Scientist: The target is the flagellar biosynthesis protein FlaG from Pyramidobacter: MEDNTREARVTLGTKTYLLRTALKPEQFDEIVEFSRKLFASLDPKVDQERRLVLGWMYMAYKLKQIEGKLDLLLSKYYSVGDNAPEKSERKEGAE

The starting nanobody, numbered sequentially rather than by an antibody scheme, is: EVQLVESGGGVVQPGGSLRLSCAASGFTIEFFDLYWYRQAAGIERELIASIDVDDSTYYVKSVKGRFTISRDNSENTMYLQMNSLRAEDTGLYYCAKHKGLGGFYDEDQDRNELYWGQGTLVTVSS

Structure prediction before any mutation:
Amino acid sequence: MEDNTREARVTLGTKTYLLRTALKPEQFDEIVEFSRKLFASLDPKVDQERRLVLGWMYMAYKLKQIEGKLDLLLSKYYSVGDNAPEKSERKEGAE
Amino acid sequence: EVQLVESGGGVVQPGGSLRLSCAASGFTIEFFDLYWYRQAAGIERELIASIDVDDSTYYVKSVKGRFTISRDNSENTMYLQMNSLRAEDTGLYYCAKHKGLGGFYDEDQDRNELYWGQGTLVTVSS
Repeated sequence: MEDNTREARVTLGTKTYLLRTALKPEQFDEIVEFSRKLFASLDPKVDQERRLVLGWMYMAYKLKQIEGKLDLLLSKYYSVGDNAPEKSERKEGAE
Repeated sequence: EVQLVESGGGVVQPGGSLRLSCAASGFTIEFFDLYWYRQAAGIERELIASIDVDDSTYYVKSVKGRFTISRDNSENTMYLQMNSLRAEDTGLYYCAKHKGLGGFYDEDQDRNELYWGQGTLVTVSS
């Protein structure tokens, strides 16, 4: 049962979280490093829980943006009447 | 501590080019919307270019086609390449970042405001 997973420690801000993971160490370390950089960029005056929520919202936003870019790419590939790209619903000004 | 340090300003003839740098510390530029502003004497600062967390760029009409905003996340530095400079481009150039992570901010601590650098002077003179 435990052969598939291991304990891992993740420190974000002032707290260390104990997790279990089946990810390869290299992949897990990459995710942790990205998460640490994100958390370290948040204002330390904002409490730990609120910083976690802000980080969560940012990650959810990025996921939705990646989905939108993928949908756009797929619509161009198939060239059937797929409609206006989702990016057109956001700030315009890209060049 | 959040710091933005502009450099690369100077005196250049009309038609010339300059490349401004904005070195960031205390945060990772990858996670923030970033901006270049300029201020001519007697005028309020004006937004001239932006790059968001999705690498979408915006330029005001007066610089579009002549200026290029970019960033190098590995150097934690943003750039403004300015070509075909004109006398009206003379001013103090500021880099800025949004206080919120990709536009998400804590209303009590972080208002929807910008952090500013100290500015670098660009003079275009004939």

Colleague: All the structures and binding effects we discuss are computed predictions, not laboratory measurements.

Scientist: Tell me plainly whether the binder swaps Y58L in CDR2 and L101F in CDR3 help or harm binding.

Colleague: They harm predicted binding. In the baseline, our best design so far, binder Leu101 rests against target Leu38, Leu42 and Tyr58, while the binder's own Tyr58 has no steady contact. The candidate cannot be placed reliably. Phenylalanine may be too bulky for that patch, but neither swap is isolated.

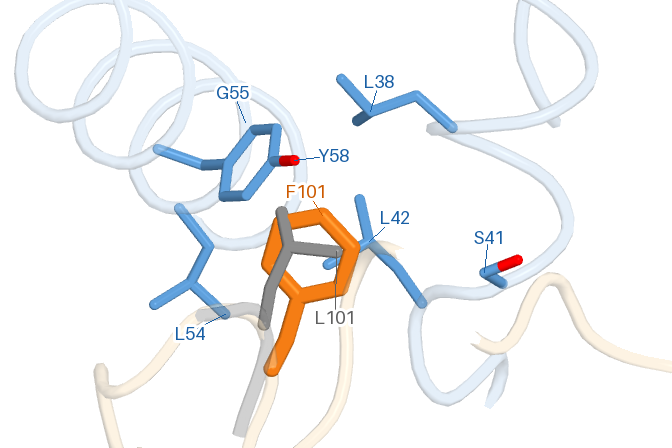
L101F is shown with the old side chain gray, the new one orange and target residues blue, including Leu38, Leu42 and Tyr58. Throughout, dashed lines are the polar contacts of just the one model drawn; the text counts only contacts that most of the models share.

Scientist: Would you expect D110H in CDR3 to loosen the binder's hold?

Colleague: No, the predicted hold is about the same. Neither aspartate nor histidine engages the target steadily, so the charge here seems to matter little. The baseline stays.

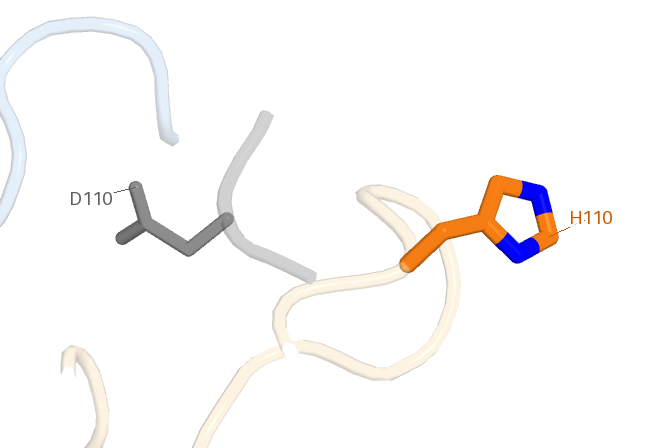
D110H is shown with the old binder laid onto the new pose and no target residue close enough to draw.

Scientist: Does V53Y in CDR2, with Q109A in CDR3, strengthen binding?

Colleague: No, modelled binding gets weaker. Binder Val53 lies against target Tyr58 and Tyr61, with a backbone hydrogen bond to Lys62, and binder Gln109 touches target Val46. The new pose is uncertain. Tyrosine could crowd the target's rings, or alanine could be too short to reach Val46.

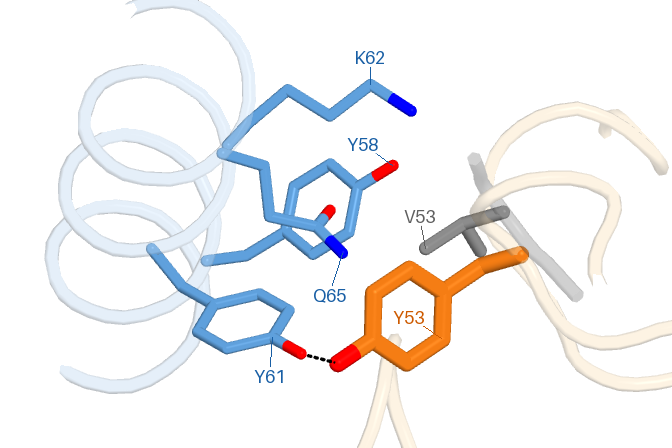
V53Y is shown with target Tyr58, Tyr61, Lys62 and Gln65.

Scientist: Classify T57N in CDR2 with L101Q: enhancing, neutral or detrimental?

Colleague: Strongly detrimental to predicted affinity. Binder Thr57 has no stable partner, whereas Leu101 occupies the target's leucine-rich patch. Burying a polar amide there is plausibly costly, though with paired swaps and no dependable pose, that remains an inference.

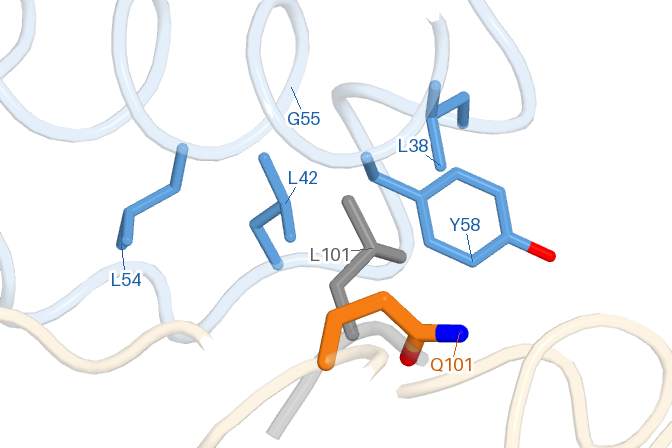
L101Q is shown with target Leu38, Leu42, Leu54 and Tyr58.

Scientist: Do S56D in CDR2 and G103P in CDR3 help or harm?

Colleague: They help predicted binding, and both enter the baseline. Binder Gly103 has no lasting contact, but proline lies against target Tyr61. Binder Leu101 also gains target Leu54, and binder Glu107 forms a salt bridge with target Arg50. Proline may stiffen the loop in a useful shape. Position 56 makes no steady contact either way, yet could still contribute.

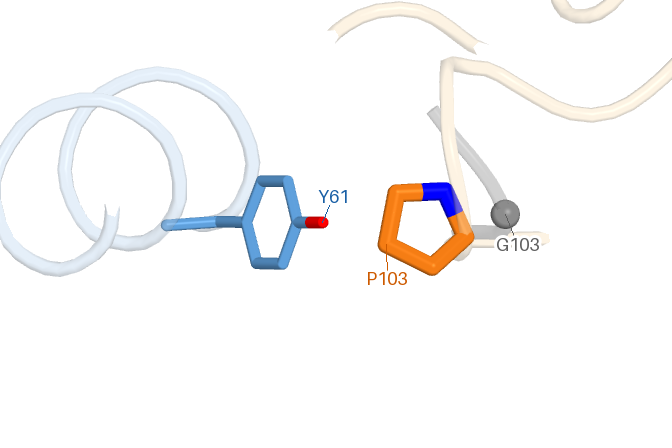
G103P is shown with target Tyr61.

Scientist: Would you expect V53F, with F104I in CDR3, to loosen the hold?

Colleague: Yes, the modelled hold loosens. Binder Phe104 covers target Met57, Tyr58 and Tyr61, and isoleucine trades Tyr61 for Leu54. Binder Phe53 now presses on target Tyr61 and Lys62 but lacks valine's backbone bond to Lys62. Binder Asp54 loses its hydrogen bonds to target Tyr61 and Gln65, and its new salt bridge to Lys69 apparently cannot compensate.

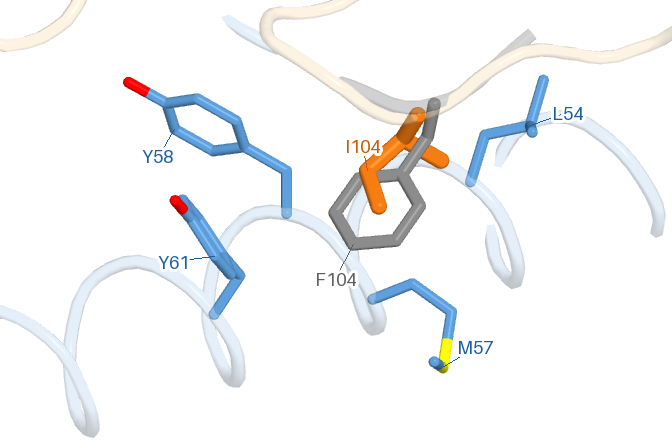
F104I is shown with target Leu54, Met57, Tyr58 and Tyr61.

Scientist: Does F104Y alone strengthen binding?

Colleague: No, predicted binding weakens. The ring still meets target Met57, Tyr58 and Tyr61, but contacts slip elsewhere: binder Phe27 leaves target Ser41, binder Asp54 loses its bond to target Gln65, and binder Glu107 stops packing against target Arg50. Accommodating the hydroxyl may shift the binder's seating.

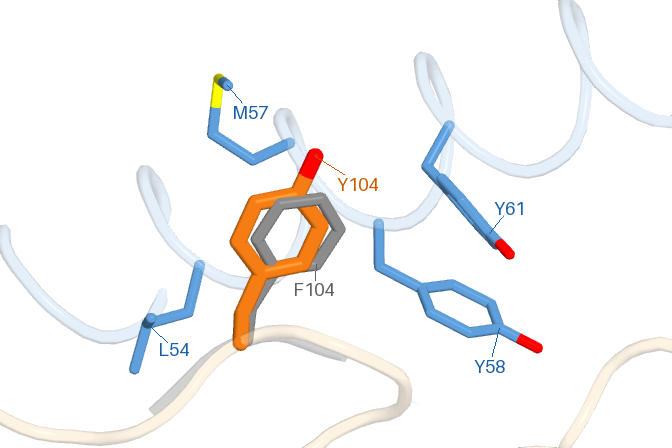
F104Y is shown with target Leu54, Met57, Tyr58 and Tyr61.

Scientist: How would you classify Y105E in CDR3?

Colleague: Neutral for computed affinity. Either side chain only grazes target Leu54. Binder Glu107 loses its packing on target Arg50, and binder Asp108 its salt bridge there, without evident cost. The baseline keeps tyrosine.

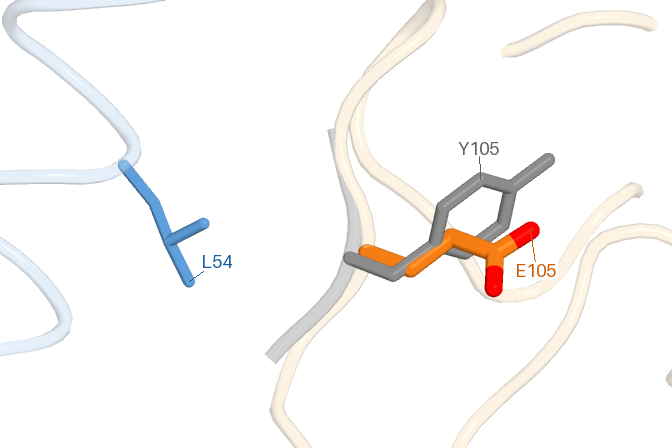
Y105E is shown with target Leu54.

Scientist: Tell me plainly whether F32W in CDR1 and G102T in CDR3 help or harm.

Colleague: They harm predicted binding greatly. Binder Phe32 leans on target Ser41, and binder Gly102 skims target Tyr58. The candidate has no trustworthy pose. Both swaps add bulk, and threonine may forbid a backbone shape that glycine allows, so either could be responsible.

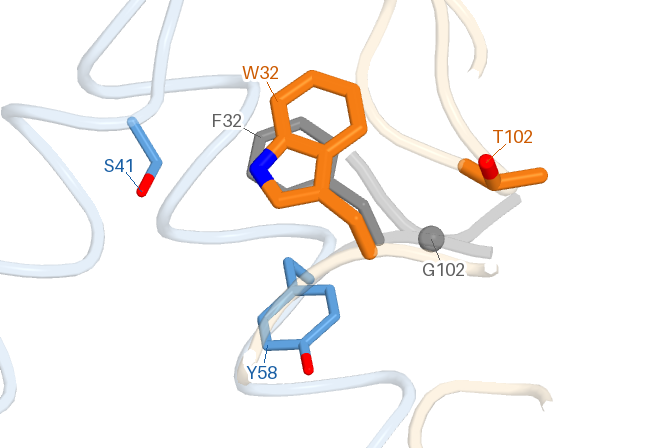
F32W and G102T are shown with target Ser41 and Tyr58.

Scientist: Would you expect H98S in CDR3 to loosen the hold?

Colleague: No, it tightens the predicted hold, and Ser98 joins the baseline. Neither residue touches the target steadily, so contacts don't explain the gain. A smaller side chain at the loop's base might let CDR3 settle more favorably.

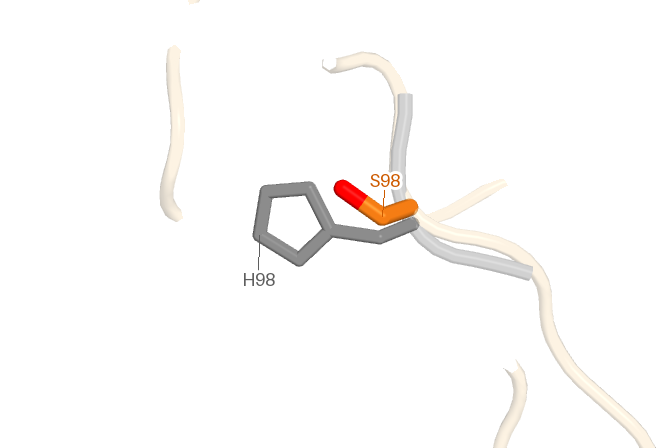
H98S is shown with no target residue near enough to draw.

Scientist: Do G26Y and F31M, both in CDR1, strengthen binding?

Colleague: No, modelled binding gets far weaker. Binder Phe31 nestles among target Phe34, Lys37, Leu38 and Tyr58. Methionine loses Lys37, and its flexible chain may fill that space less well than a flat ring. Binder Tyr26 merely brushes target Ala40 and Ser41, but replacing glycine could also strain the loop.

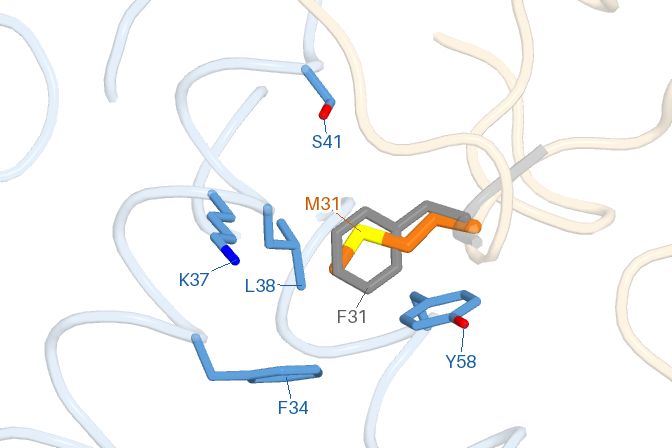
F31M is shown with target Phe34, Lys37, Leu38 and Tyr58.

Scientist: Is Y58H on the binder enhancing, neutral or detrimental?

Colleague: Neutral in the prediction. Neither ring finds a steady target partner, which fits a position outside the binding surface. The swap is not kept.

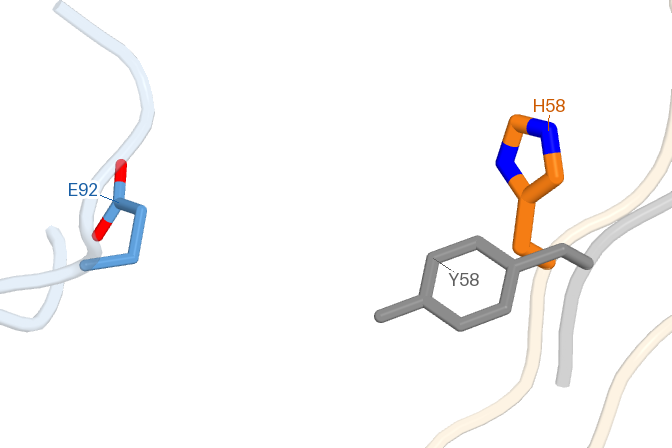
The binder's Y58H is shown with target Glu92.

Scientist: Does T28D in CDR1 help or harm?

Colleague: Neither, really, for predicted binding. Aspartate keeps threonine's backbone hydrogen bond to target Ser41, adds a side-chain bond to it and touches target Lys37, which also forms a salt bridge with binder Glu30. The cost of stripping water from charged groups may cancel those gains. The baseline keeps threonine.

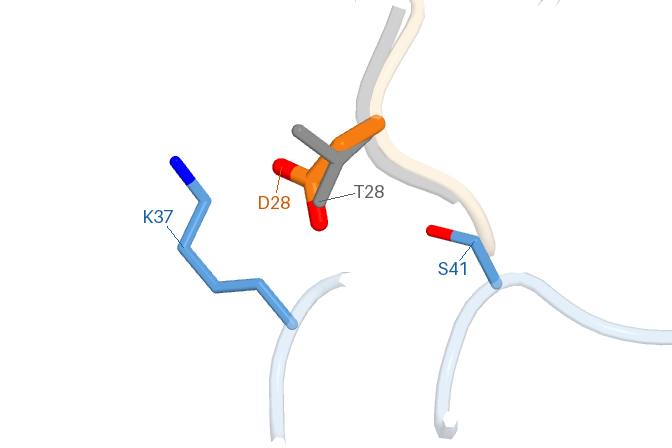
T28D is shown with target Lys37 and Ser41.

Scientist: Would you expect I29F in CDR1, with the reversal D56S, to loosen the hold?

Colleague: Yes, the computed hold loosens. Neither position has a stable target contact before or after, so the cause is unclear. Phenylalanine might disturb CDR1's internal packing, or the aspartate's charge might be useful at a distance.

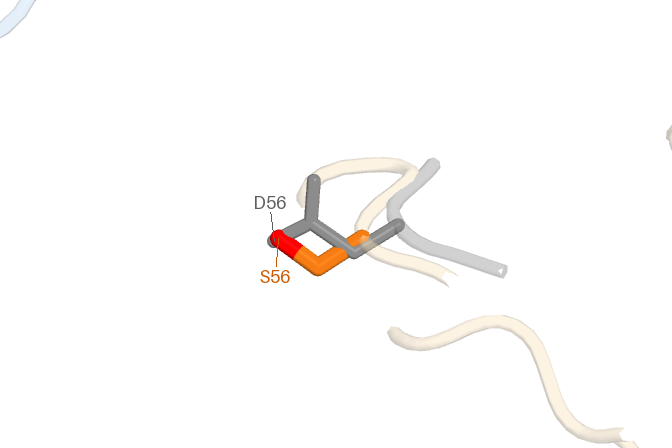
D56S is shown with no target residue within drawing range.

Scientist: Does D54I in CDR2, with E107D in CDR3, strengthen binding?

Colleague: No, predicted binding weakens. Binder Asp54 hydrogen-bonds to target Tyr61 and Gln65 and pairs with the charge of Lys62. Isoleucine gives those bonds up, lying against target Gln65 and Lys69 with a backbone bond to the latter. The shorter binder Asp107 lets go of target Arg50, and binder Asp108 loses its salt bridge, although Asp106 gains a backbone bond there. Both swaps plausibly cost charge pairing.

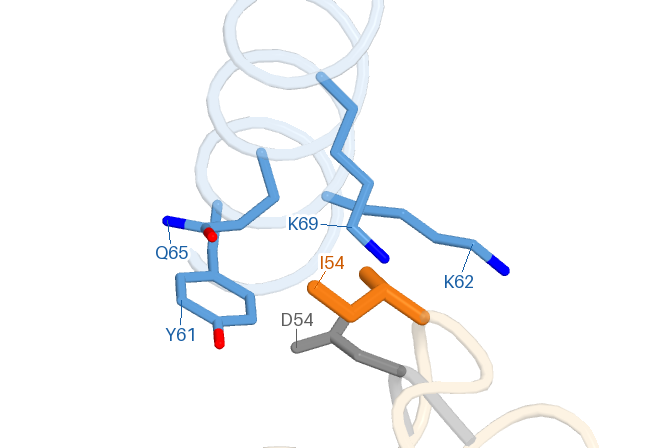
D54I is shown with target Tyr61, Lys62, Gln65 and Lys69.

Scientist: Classify the effect of Y115W in CDR3.

Colleague: Neutral for modelled affinity. Tyrosine only just reaches target Asp43, and tryptophan makes no lasting contact, so there seems little to lose. The baseline stands.

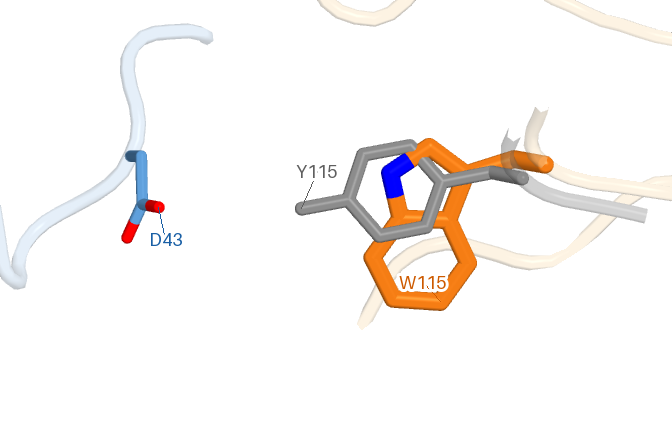
Y115W is shown with target Asp43.

Scientist: Tell me plainly whether T28Y with L101V helps or harms.

Colleague: It helps predicted binding, and this candidate becomes the baseline. Binder Tyr28 keeps the backbone bond to target Ser41 and lies against target Lys37, which gains a salt bridge with binder Glu30. Binder Val101 gives up target Leu38 but retains Leu42, Leu54 and Tyr58. T28D brings similar Lys37 contacts without benefit, so the gain may come from the aromatic ring, the more compact valine, or both.

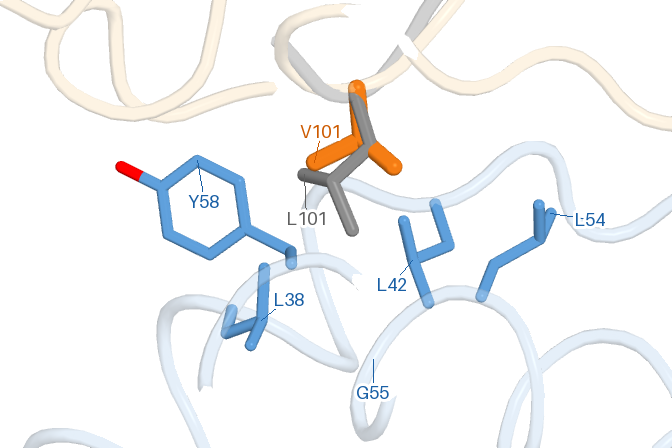
L101V is shown with target Leu38, Leu42, Leu54 and Tyr58.

Scientist: Would you expect F31W to loosen the hold?

Colleague: Yes, the predicted hold loosens sharply. Tryptophan keeps phenylalanine's target neighbors and adds Ser41, but binder Glu30 loses its salt bridge to target Lys37, and binder Asp54 no longer packs against target Gln65. The larger ring may wedge the binder out of position.

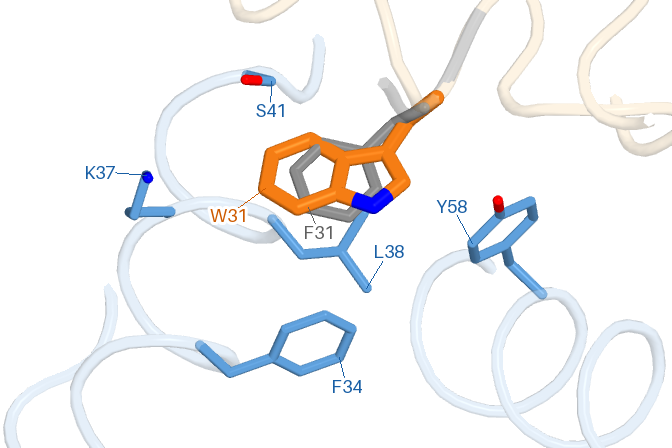
F31W is shown with target Phe34, Lys37, Leu38, Ser41 and Tyr58.

Scientist: Which design is best overall?

Colleague: The one carrying T28Y, S56D, H98S, L101V and G103P. Its interface is confidently modelled, and it is predicted to bind far better than the start: EVQLVESGGGVVQPGGSLRLSCAASGFYIEFFDLYWYRQAAGIERELIASIDVDDDTYYVKSVKGRFTISRDNSENTMYLQMNSLRAEDTGLYYCAKSKGVGPFYDEDQDRNELYWGQGTLVTVSS

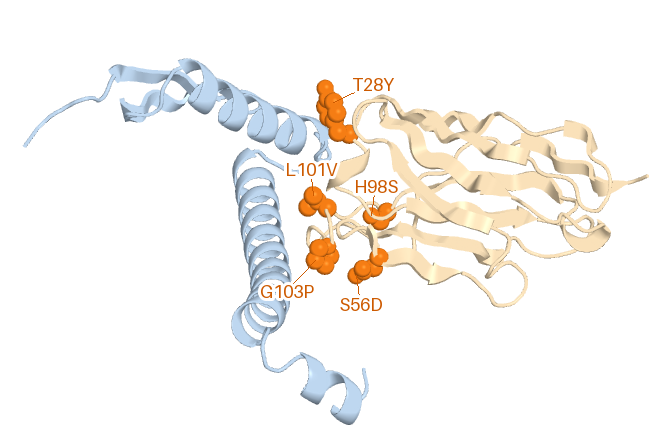
The final complex is shown with the target pale blue, the binder pale orange and side chains that differ from the start as orange spheres.

Scientist: What does this target want from a binder?

Colleague: The predictions favor closely fitted hydrophobic side chains around target Tyr58. That means phenylalanine at binder positions 31 and 104, where even similar aromatics do worse, and probably valine at 53 and valine or leucine at 101. Around that core they favor acids, with binder Asp54 facing target Lys62, binder Glu30 facing target Lys37, and binder Asp106, Glu107 and Asp108 around target Arg50.

On the binder, Ser98 helps predicted binding without steady contact, while Pro103 with Asp56, and Tyr28 with Val101, are supported only as pairs. The predictions discourage enlarging Phe31 or adding a hydroxyl to Phe104. Less certainly, because the swaps come paired, they also discourage rings at 53, an aromatic or polar residue at 101, losing the ring at 31 or 104, a hydrophobic residue at 54, and extra bulk at 32 and 102.